Biochemist: The target is a DUF1659 domain-containing protein from an uncultured Phascolarctobacterium species, possibly just one domain of it.

Target sequence: MAAEKTLIYRSVSLEVPYSTDGEGNPVCVNRSVGKVNPEATDDVLYEAVTKLATLMDKQPNKIIISEKHELAESL

The starting design, an 87-residue minibinder: GRRIKLWIEMEVEPNDEMAEDFALLLSKLLKDSNADRVVALYVIPEGSDEPIDLSEAENAEELREQIRELLANGGKFRLIFVIYEAD

The predicted pose of the binder on its target:
């Protein structure tokens, strides 16, 4: 009996500048981009997201990937 | 047929400022004559199974009007952005 993980969900979000507080500190928000196909490689995803970001007025500080795996008995 | 290199699906709410920003970004991408990749853009309104193909918009203003109309009608919709492999 062996178990294996299968990637079943991947999503992308961006941390973008939003404002400054009264002390001058930056305030950022996380903007959800959405779900992406699990088959895409990190390189392909990074290239696509950074190209989209270069067209935005506010440049993201971070690209955040969230993944979920199903843990199940392997065959 | 064309192979999908990447797809991104996002759920958009009518008052979401990011949705309007993405509509503007996507209209610029569709009109970027220097793009090497094939891009498709679909919208699936909440309660519908039939995607609306926005990739056929001829210019950025047409795409922006279609997105504004969806936002004005209310309700959520899913926006699907697809990049195909060139070959």
């Amino acid at each position: 009996m062996a178990a294996e993980k299968t990637l079943i969900y991947r999503s992308v979000s961006l941390e973008v500048p939003y404002s400054t507080d009264g002390e001058g500190n930056p305030v950022c928000v996380n903007r959800s981009v959405g779900k992406v196909n699990p088959e895409a490689t990190d390189d392909v995803l990074y290239e696509a997201v950074t190209k989209l970001a270069t067209l935005m007025d506010k440049q993201p500080n971070k690209i955040i990937i969230s993944e979920k795996h199903e843990l199940a008995e392997s065959l | 047929g064309r192979r999908i290199k990447l797809w991104i699906e996002m759920e958009v709410e009518p008052n979401d400022e990011m949705a309007e920003d993405f509509a503007l970004l996507l209209s610029k991408l569709l009109k970027d004559s220097n793009a090497d990749r094939v891009v498709a853009l679909y919208v699936i309104p909440e309660g519908s199974d039939e995607p609306i193909d926005l990739s056929e918009a001829e210019n950025a203003e047409e795409l922006r009007e279609q997105i504004r109309e969806l936002l004005a009608n209310g309700g959520k919709f899913r926006l699907i952005f697809v990049i195909y492999e060139a070959d």

Where is the site?

Structural biologist: It spans target strand residues R31 and V33 to V36, helical residues between V44 and L55, and nearby loops. Every structure and outcome here is computed, and none is a measurement. Each step is compared with the template, the best design so far.

Biochemist: The first step is I8K. Binder I8, on the first strand, packs against target V36. Does the variant show enhanced predicted affinity over the template?

Structural biologist: No, greatly diminished. No reliable pose emerges, probably because lysine brings a charge into a hydrophobic contact.

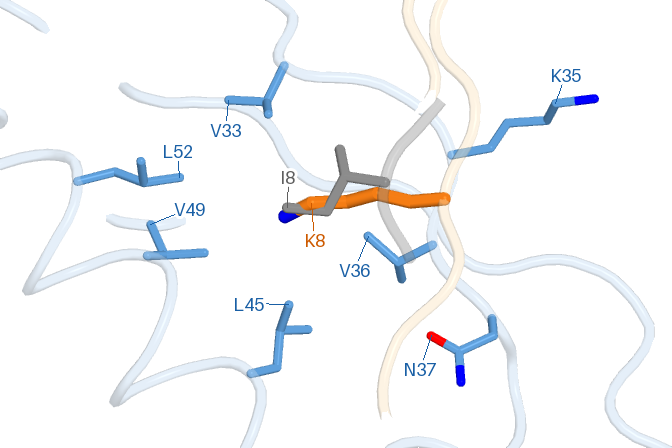
I8K laid onto the earlier design's pose, with the old side chain gray, the new one orange, and target residues, including V33, V36 and L45, blue. Dashes in these pictures mark polar contacts in a single prediction; the text follows the consensus of the predictions, so the two can differ.

Biochemist: Binder K5, on the same strand, rests against target V44. Briefly: K5Y and predicted binding?

Structural biologist: It impairs it severely, and the binder's placement becomes uncertain. Lysine's flexible hydrocarbon stem may fit against valine where a rigid ring cannot.

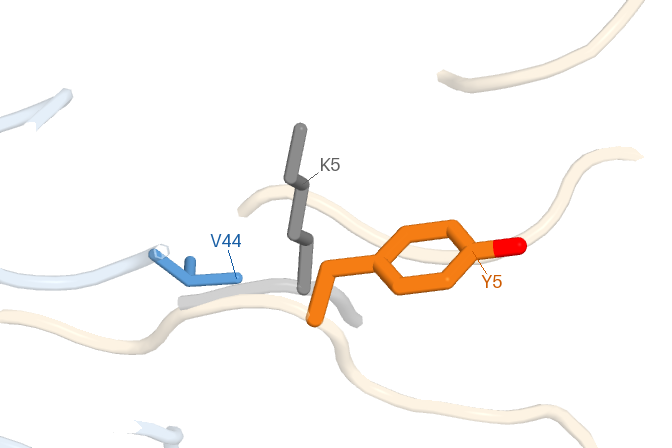
K5Y beside target V44.

Biochemist: Its neighbor L6 contacts L45 in the target's helix. Could L6F weaken the modelled interaction?

Structural biologist: Yes, it likely weakens it. The complex cannot be modelled with confidence. Phenylalanine is still hydrophobic, so I suspect its size or shape.

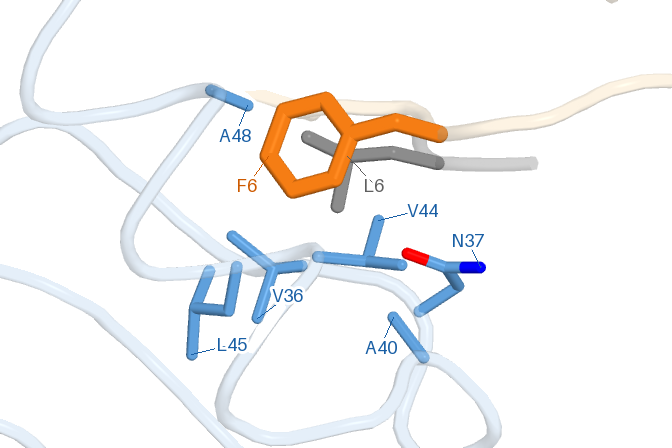
L6F with target V36, V44, L45 and A48.

Biochemist: Binder E9 hydrogen-bonds to target K35, backbone to backbone, and L25, in the binder's first helix, packs against target L55. I'm curious whether E9P/L25M is predicted to hold the target more firmly.

Structural biologist: No, far less firmly, with no dependable pose. Proline lacks an amide hydrogen and tends to disrupt strand pairing, which makes it the suspect, though this step cannot separate the mutations.

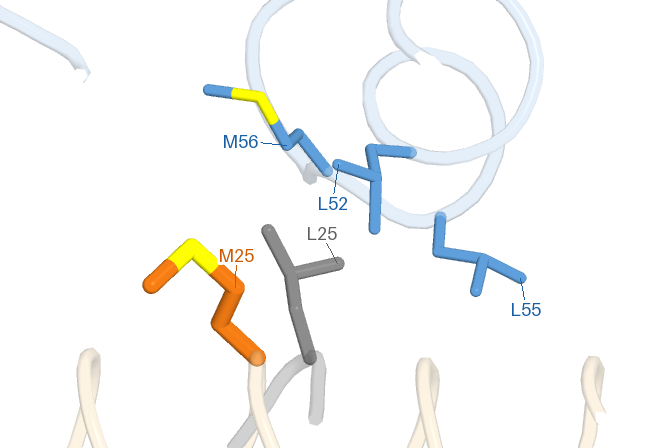
L25M laid onto the earlier design's pose, near target L52, L55 and M56.

Biochemist: E9Q/R37E changes that same strand position, along with binder loop residue R37, which sits near the like charge of target K51. Is predicted affinity enhanced?

Structural biologist: Yes, enhanced, and this becomes the template. Q9 keeps the backbone bond to K35, E37 has no steady partner, and binder L26 now packs against target L52. Relief of charge repulsion is plausible, but neither mutation can be credited alone.

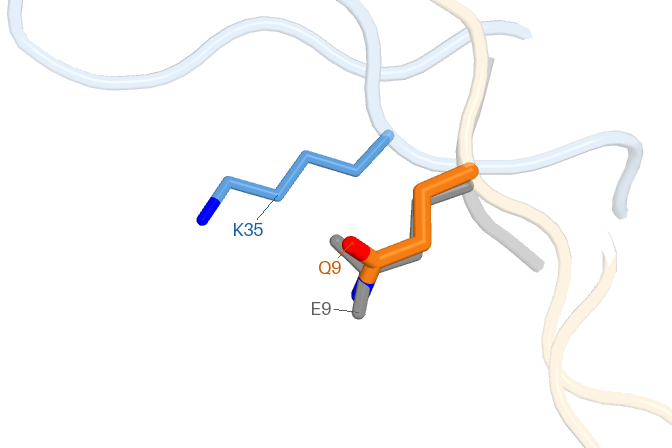
E9Q beside target K35.

Biochemist: V39, on the binder's second strand, makes no consistent contact with the target. Briefly: V39I and computed binding?

Structural biologist: No appreciable effect, so the template stays. I39 also makes none, which may explain the tolerance, although binder L6 loses its packing with target L45.

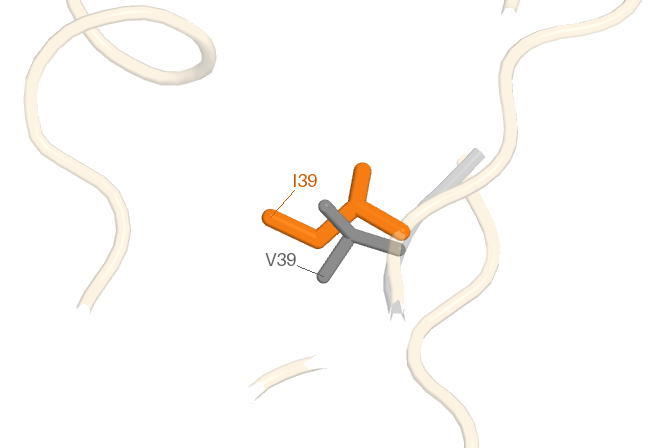
V39I, with no target residue close enough to be drawn.

Biochemist: In this template, binder L25 lies against target L55 and M56. Could L25M by itself weaken the predicted interaction?

Structural biologist: Unlikely; it should stay similar, and we keep leucine. M25 packs against target L52 and L55, apparently trading one hydrophobic fit for another. That points further toward proline as the problem in E9P/L25M.

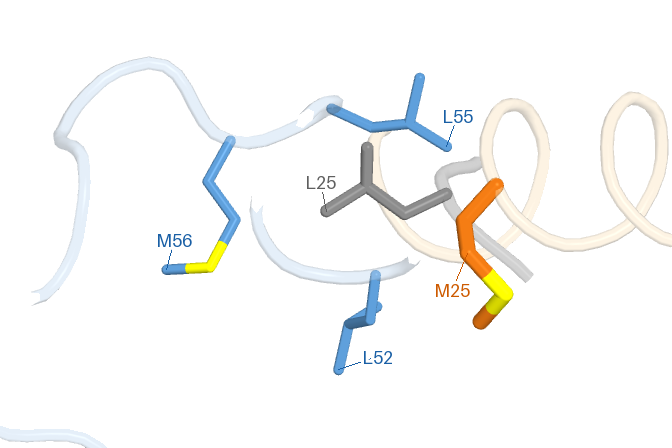
L25M with target L52, L55 and M56.

Biochemist: Binder I8 still contacts target V36, and Q9 pairs with the backbone of target K35. Does I8L/Q9Y leave the target more firmly bound in the model?

Structural biologist: No, less firmly, and the docking is uncertain. Leucine branches differently from isoleucine and favors strands less, while tyrosine adds bulk. Either could be responsible.

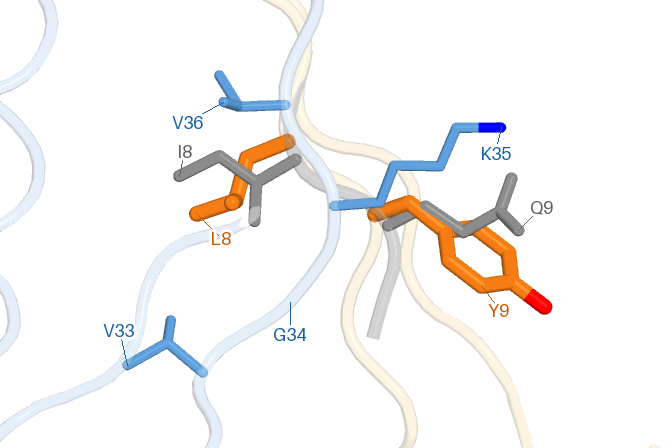
I8L/Q9Y opposite target V33, G34, K35 and V36.

Biochemist: S27, in the binder's first helix, has no lasting contact with the target. Does the S27Y variant show enhanced predicted affinity?

Structural biologist: Yes, enhanced, and it is the new template. Y27 has no lasting contact either, and binder L26 stops packing against target L52. The contacts do not explain this gain.

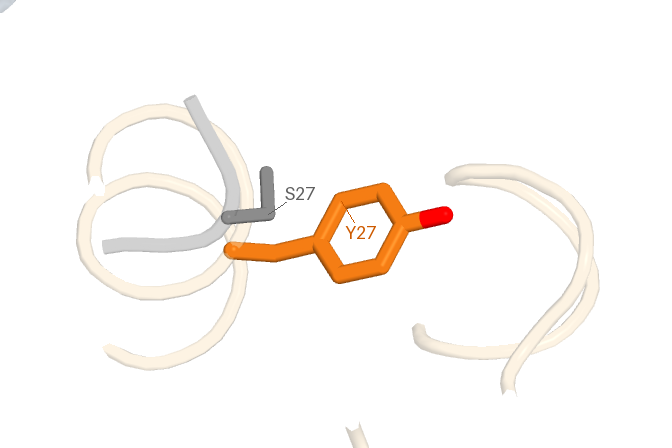
S27Y, with no target residue near enough to show.

Biochemist: Next along that helix, K28 only grazes target L55. Briefly: K28R and predicted binding?

Structural biologist: Essentially no effect, so lysine stays. R28 does lie against L55, but that extra packing seems to add little.

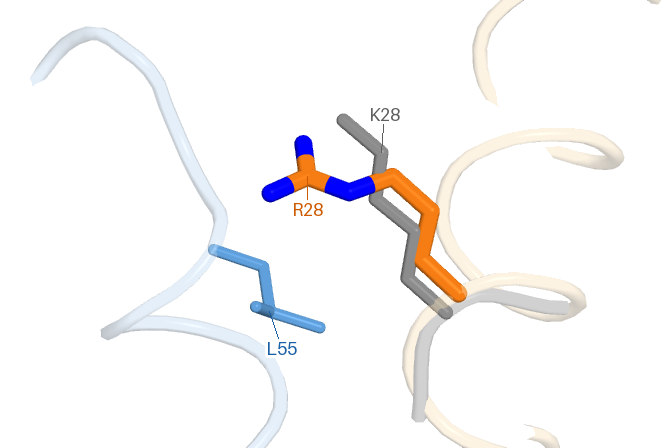
K28R beside target L55.

Biochemist: Binder I8 sits against target V36, and F22, in the first helix, against target V33. Could I8T/F22R weaken the modelled interaction?

Structural biologist: Yes, it likely weakens it greatly. T8 still contacts V36, R22 merely brushes target S32, and binder L6 shifts from target V44 to V36. Threonine offers less hydrophobic surface, and arginine may be unwelcome near target R31, but their effects are entangled.

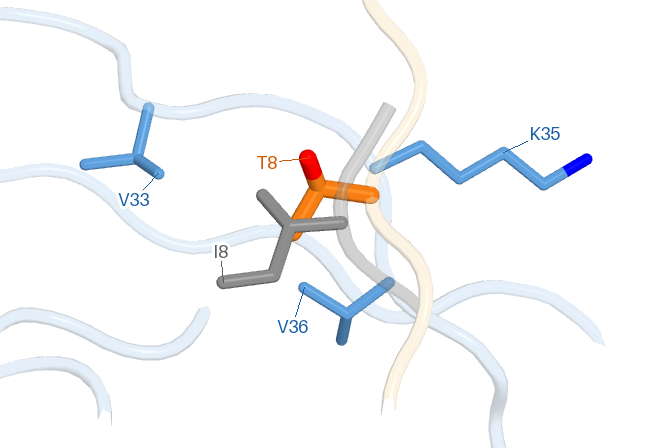
I8T with target V33, K35 and V36.

Biochemist: Binder W7 packs along target K35, V36 and N37, and hydrogen-bonds with N37, including backbone to backbone. I wonder whether W7G is expected to bind more firmly.

Structural biologist: No, much less firmly. The prediction offers no trustworthy arrangement. Glycine removes the broad ring surface and probably loosens the strand that supplies the backbone bonding.

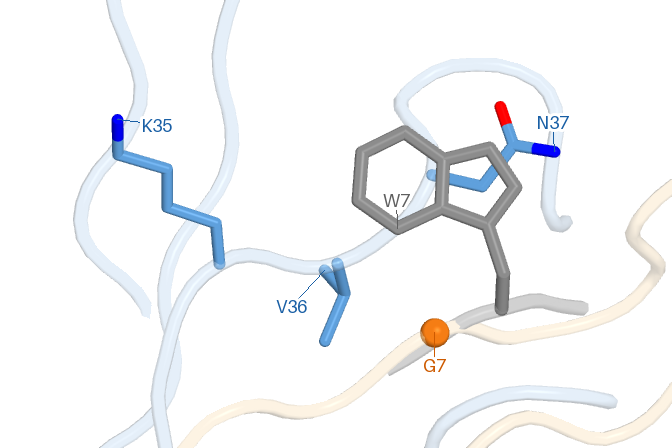
W7G opposite target K35, V36 and N37.

Biochemist: Back to binder F22, which packs against target V33. Does F22Y show enhanced affinity in the prediction?

Structural biologist: No, comparable, and the template is unchanged. Y22 hydrogen-bonds to target R31, while binder M18 loses its packing there. The gains and losses may cancel.

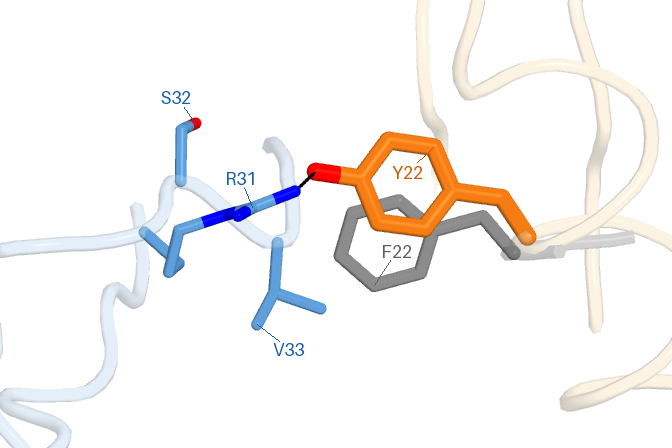
F22Y with target R31, S32 and V33.

Biochemist: Binder I8 contacts target V36, and L25 now touches target L52, L55 and M56. Briefly: I8F/L25F and computed binding?

Structural biologist: It impairs it badly, leaving no credible pose. The rings may crowd the hydrophobic surface, though I cannot say which matters more.

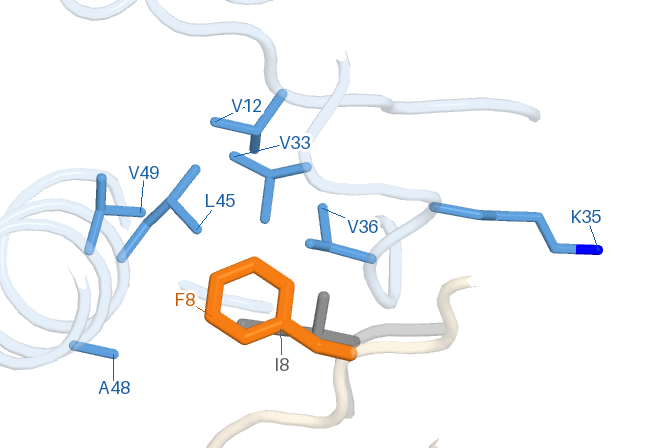
I8F among target residues including V33, V36, L45 and V49.

Biochemist: M18, in the binder's first helix, rests against target R31. Could M18D weaken the predicted interaction?

Structural biologist: Unlikely; it should stay similar, and we retain methionine. D18 forms a salt bridge with R31. The cost of stripping water from those charges may offset their attraction.

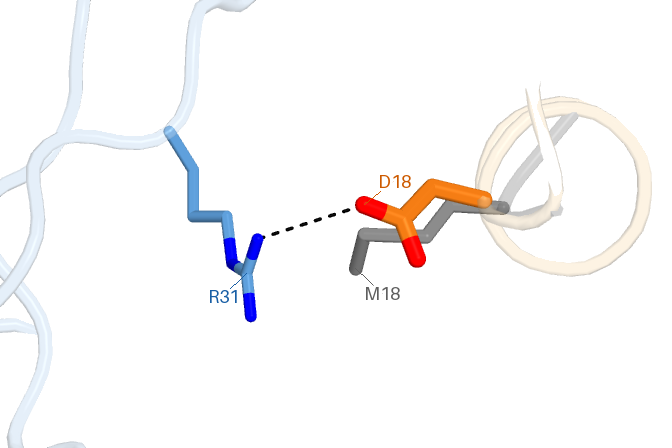
M18D beside target R31.

Biochemist: The template still has F22 against target V33. I'm curious whether F22N leaves the target more firmly bound, by prediction.

Structural biologist: Yes, more firmly, so it becomes the template. N22 hydrogen-bonds to target R31, while binder M18 loses its packing with R31 and binder L6 with target L45. Tyrosine also bonded to R31 without a gain, so the bond alone is no explanation. A small, neutral polar group may simply fit better.

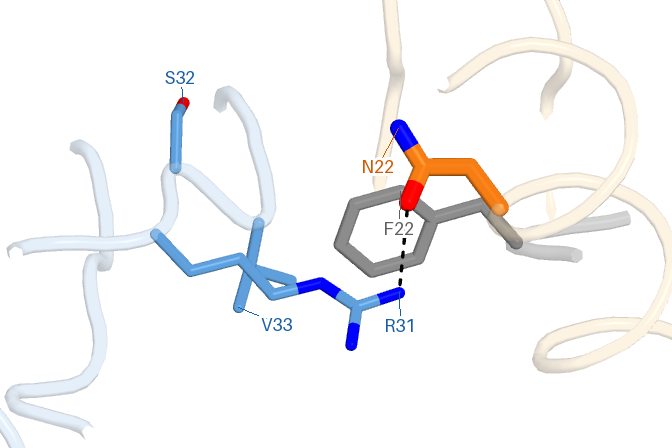
F22N with target R31, S32 and V33.

Biochemist: With N22 in place, binder K28 still only skims target L55. Does K28R enhance predicted affinity on this template?

Structural biologist: No, comparable, and it is not carried forward. R28 packs against L55 and hydrogen-bonds to its backbone, but again, added contact here appears to count for little.

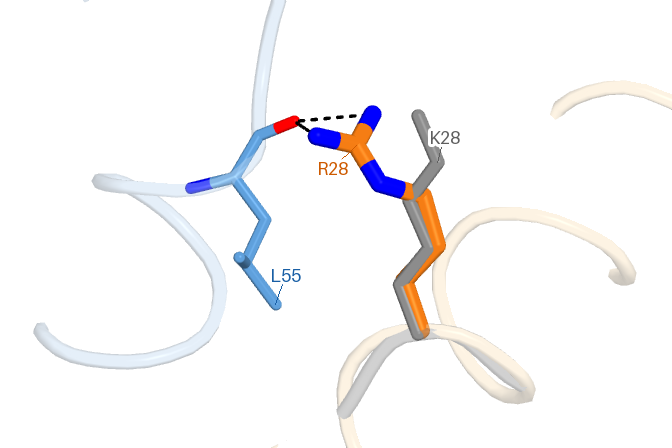
K28R with target L55, on the template carrying N22.

Biochemist: Which design is best overall?

Structural biologist: The one carrying E9Q/F22N/S27Y/R37E. It is predicted to bind far better than the start, with a confidently modelled interface.

Final sequence: GRRIKLWIQMEVEPNDEMAEDNALLLYKLLKDSNADEVVALYVIPEGSDEPIDLSEAENAEELREQIRELLANGGKFRLIFVIYEAD

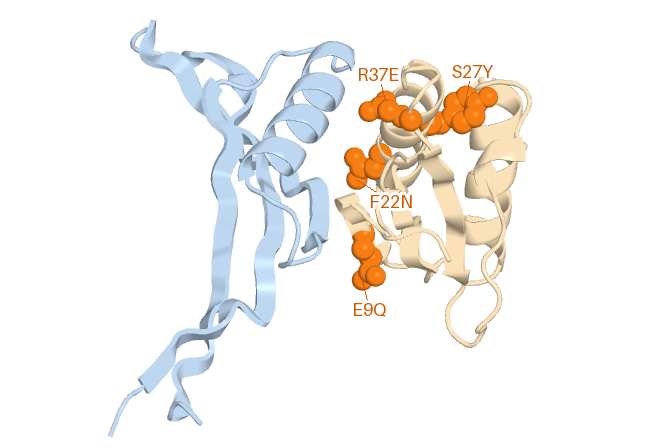
The final complex, with the target pale blue, the binder pale orange, and side chains that differ from the start as orange spheres.

Biochemist: What does this target want from a binder?

Structural biologist: The predictions favor a strand paired with the target's backbone, through binder W7 to target N37 and binder Q9 to target K35. They favor tryptophan's broad surface at 7 and isoleucine at 8 against target V36. Binder K5 and L6 do better than the aromatic replacements tried and end up against target V44, while binder M10 covers target V33.

On the binder's helix, aliphatic L25 and L29 cover the patch around target L52 and L55, and methionine is tolerated at 25. Small, polar N22 is preferred facing target R31. Tyrosine is favored at 27, for reasons the contacts leave open. Binder E37 finally forms a salt bridge with target K51, despite lying near the like charge of target E47, though its benefit is never separated from that of Q9.

The predictions argue against lysine at binder position 8, glycine at 7, the rings tried at 5 and 6, and probably proline at 9. Every variant that replaces I8 fares worse, although most carry another mutation. New contacts from binder positions 18 and 28 bring no clear predicted gain.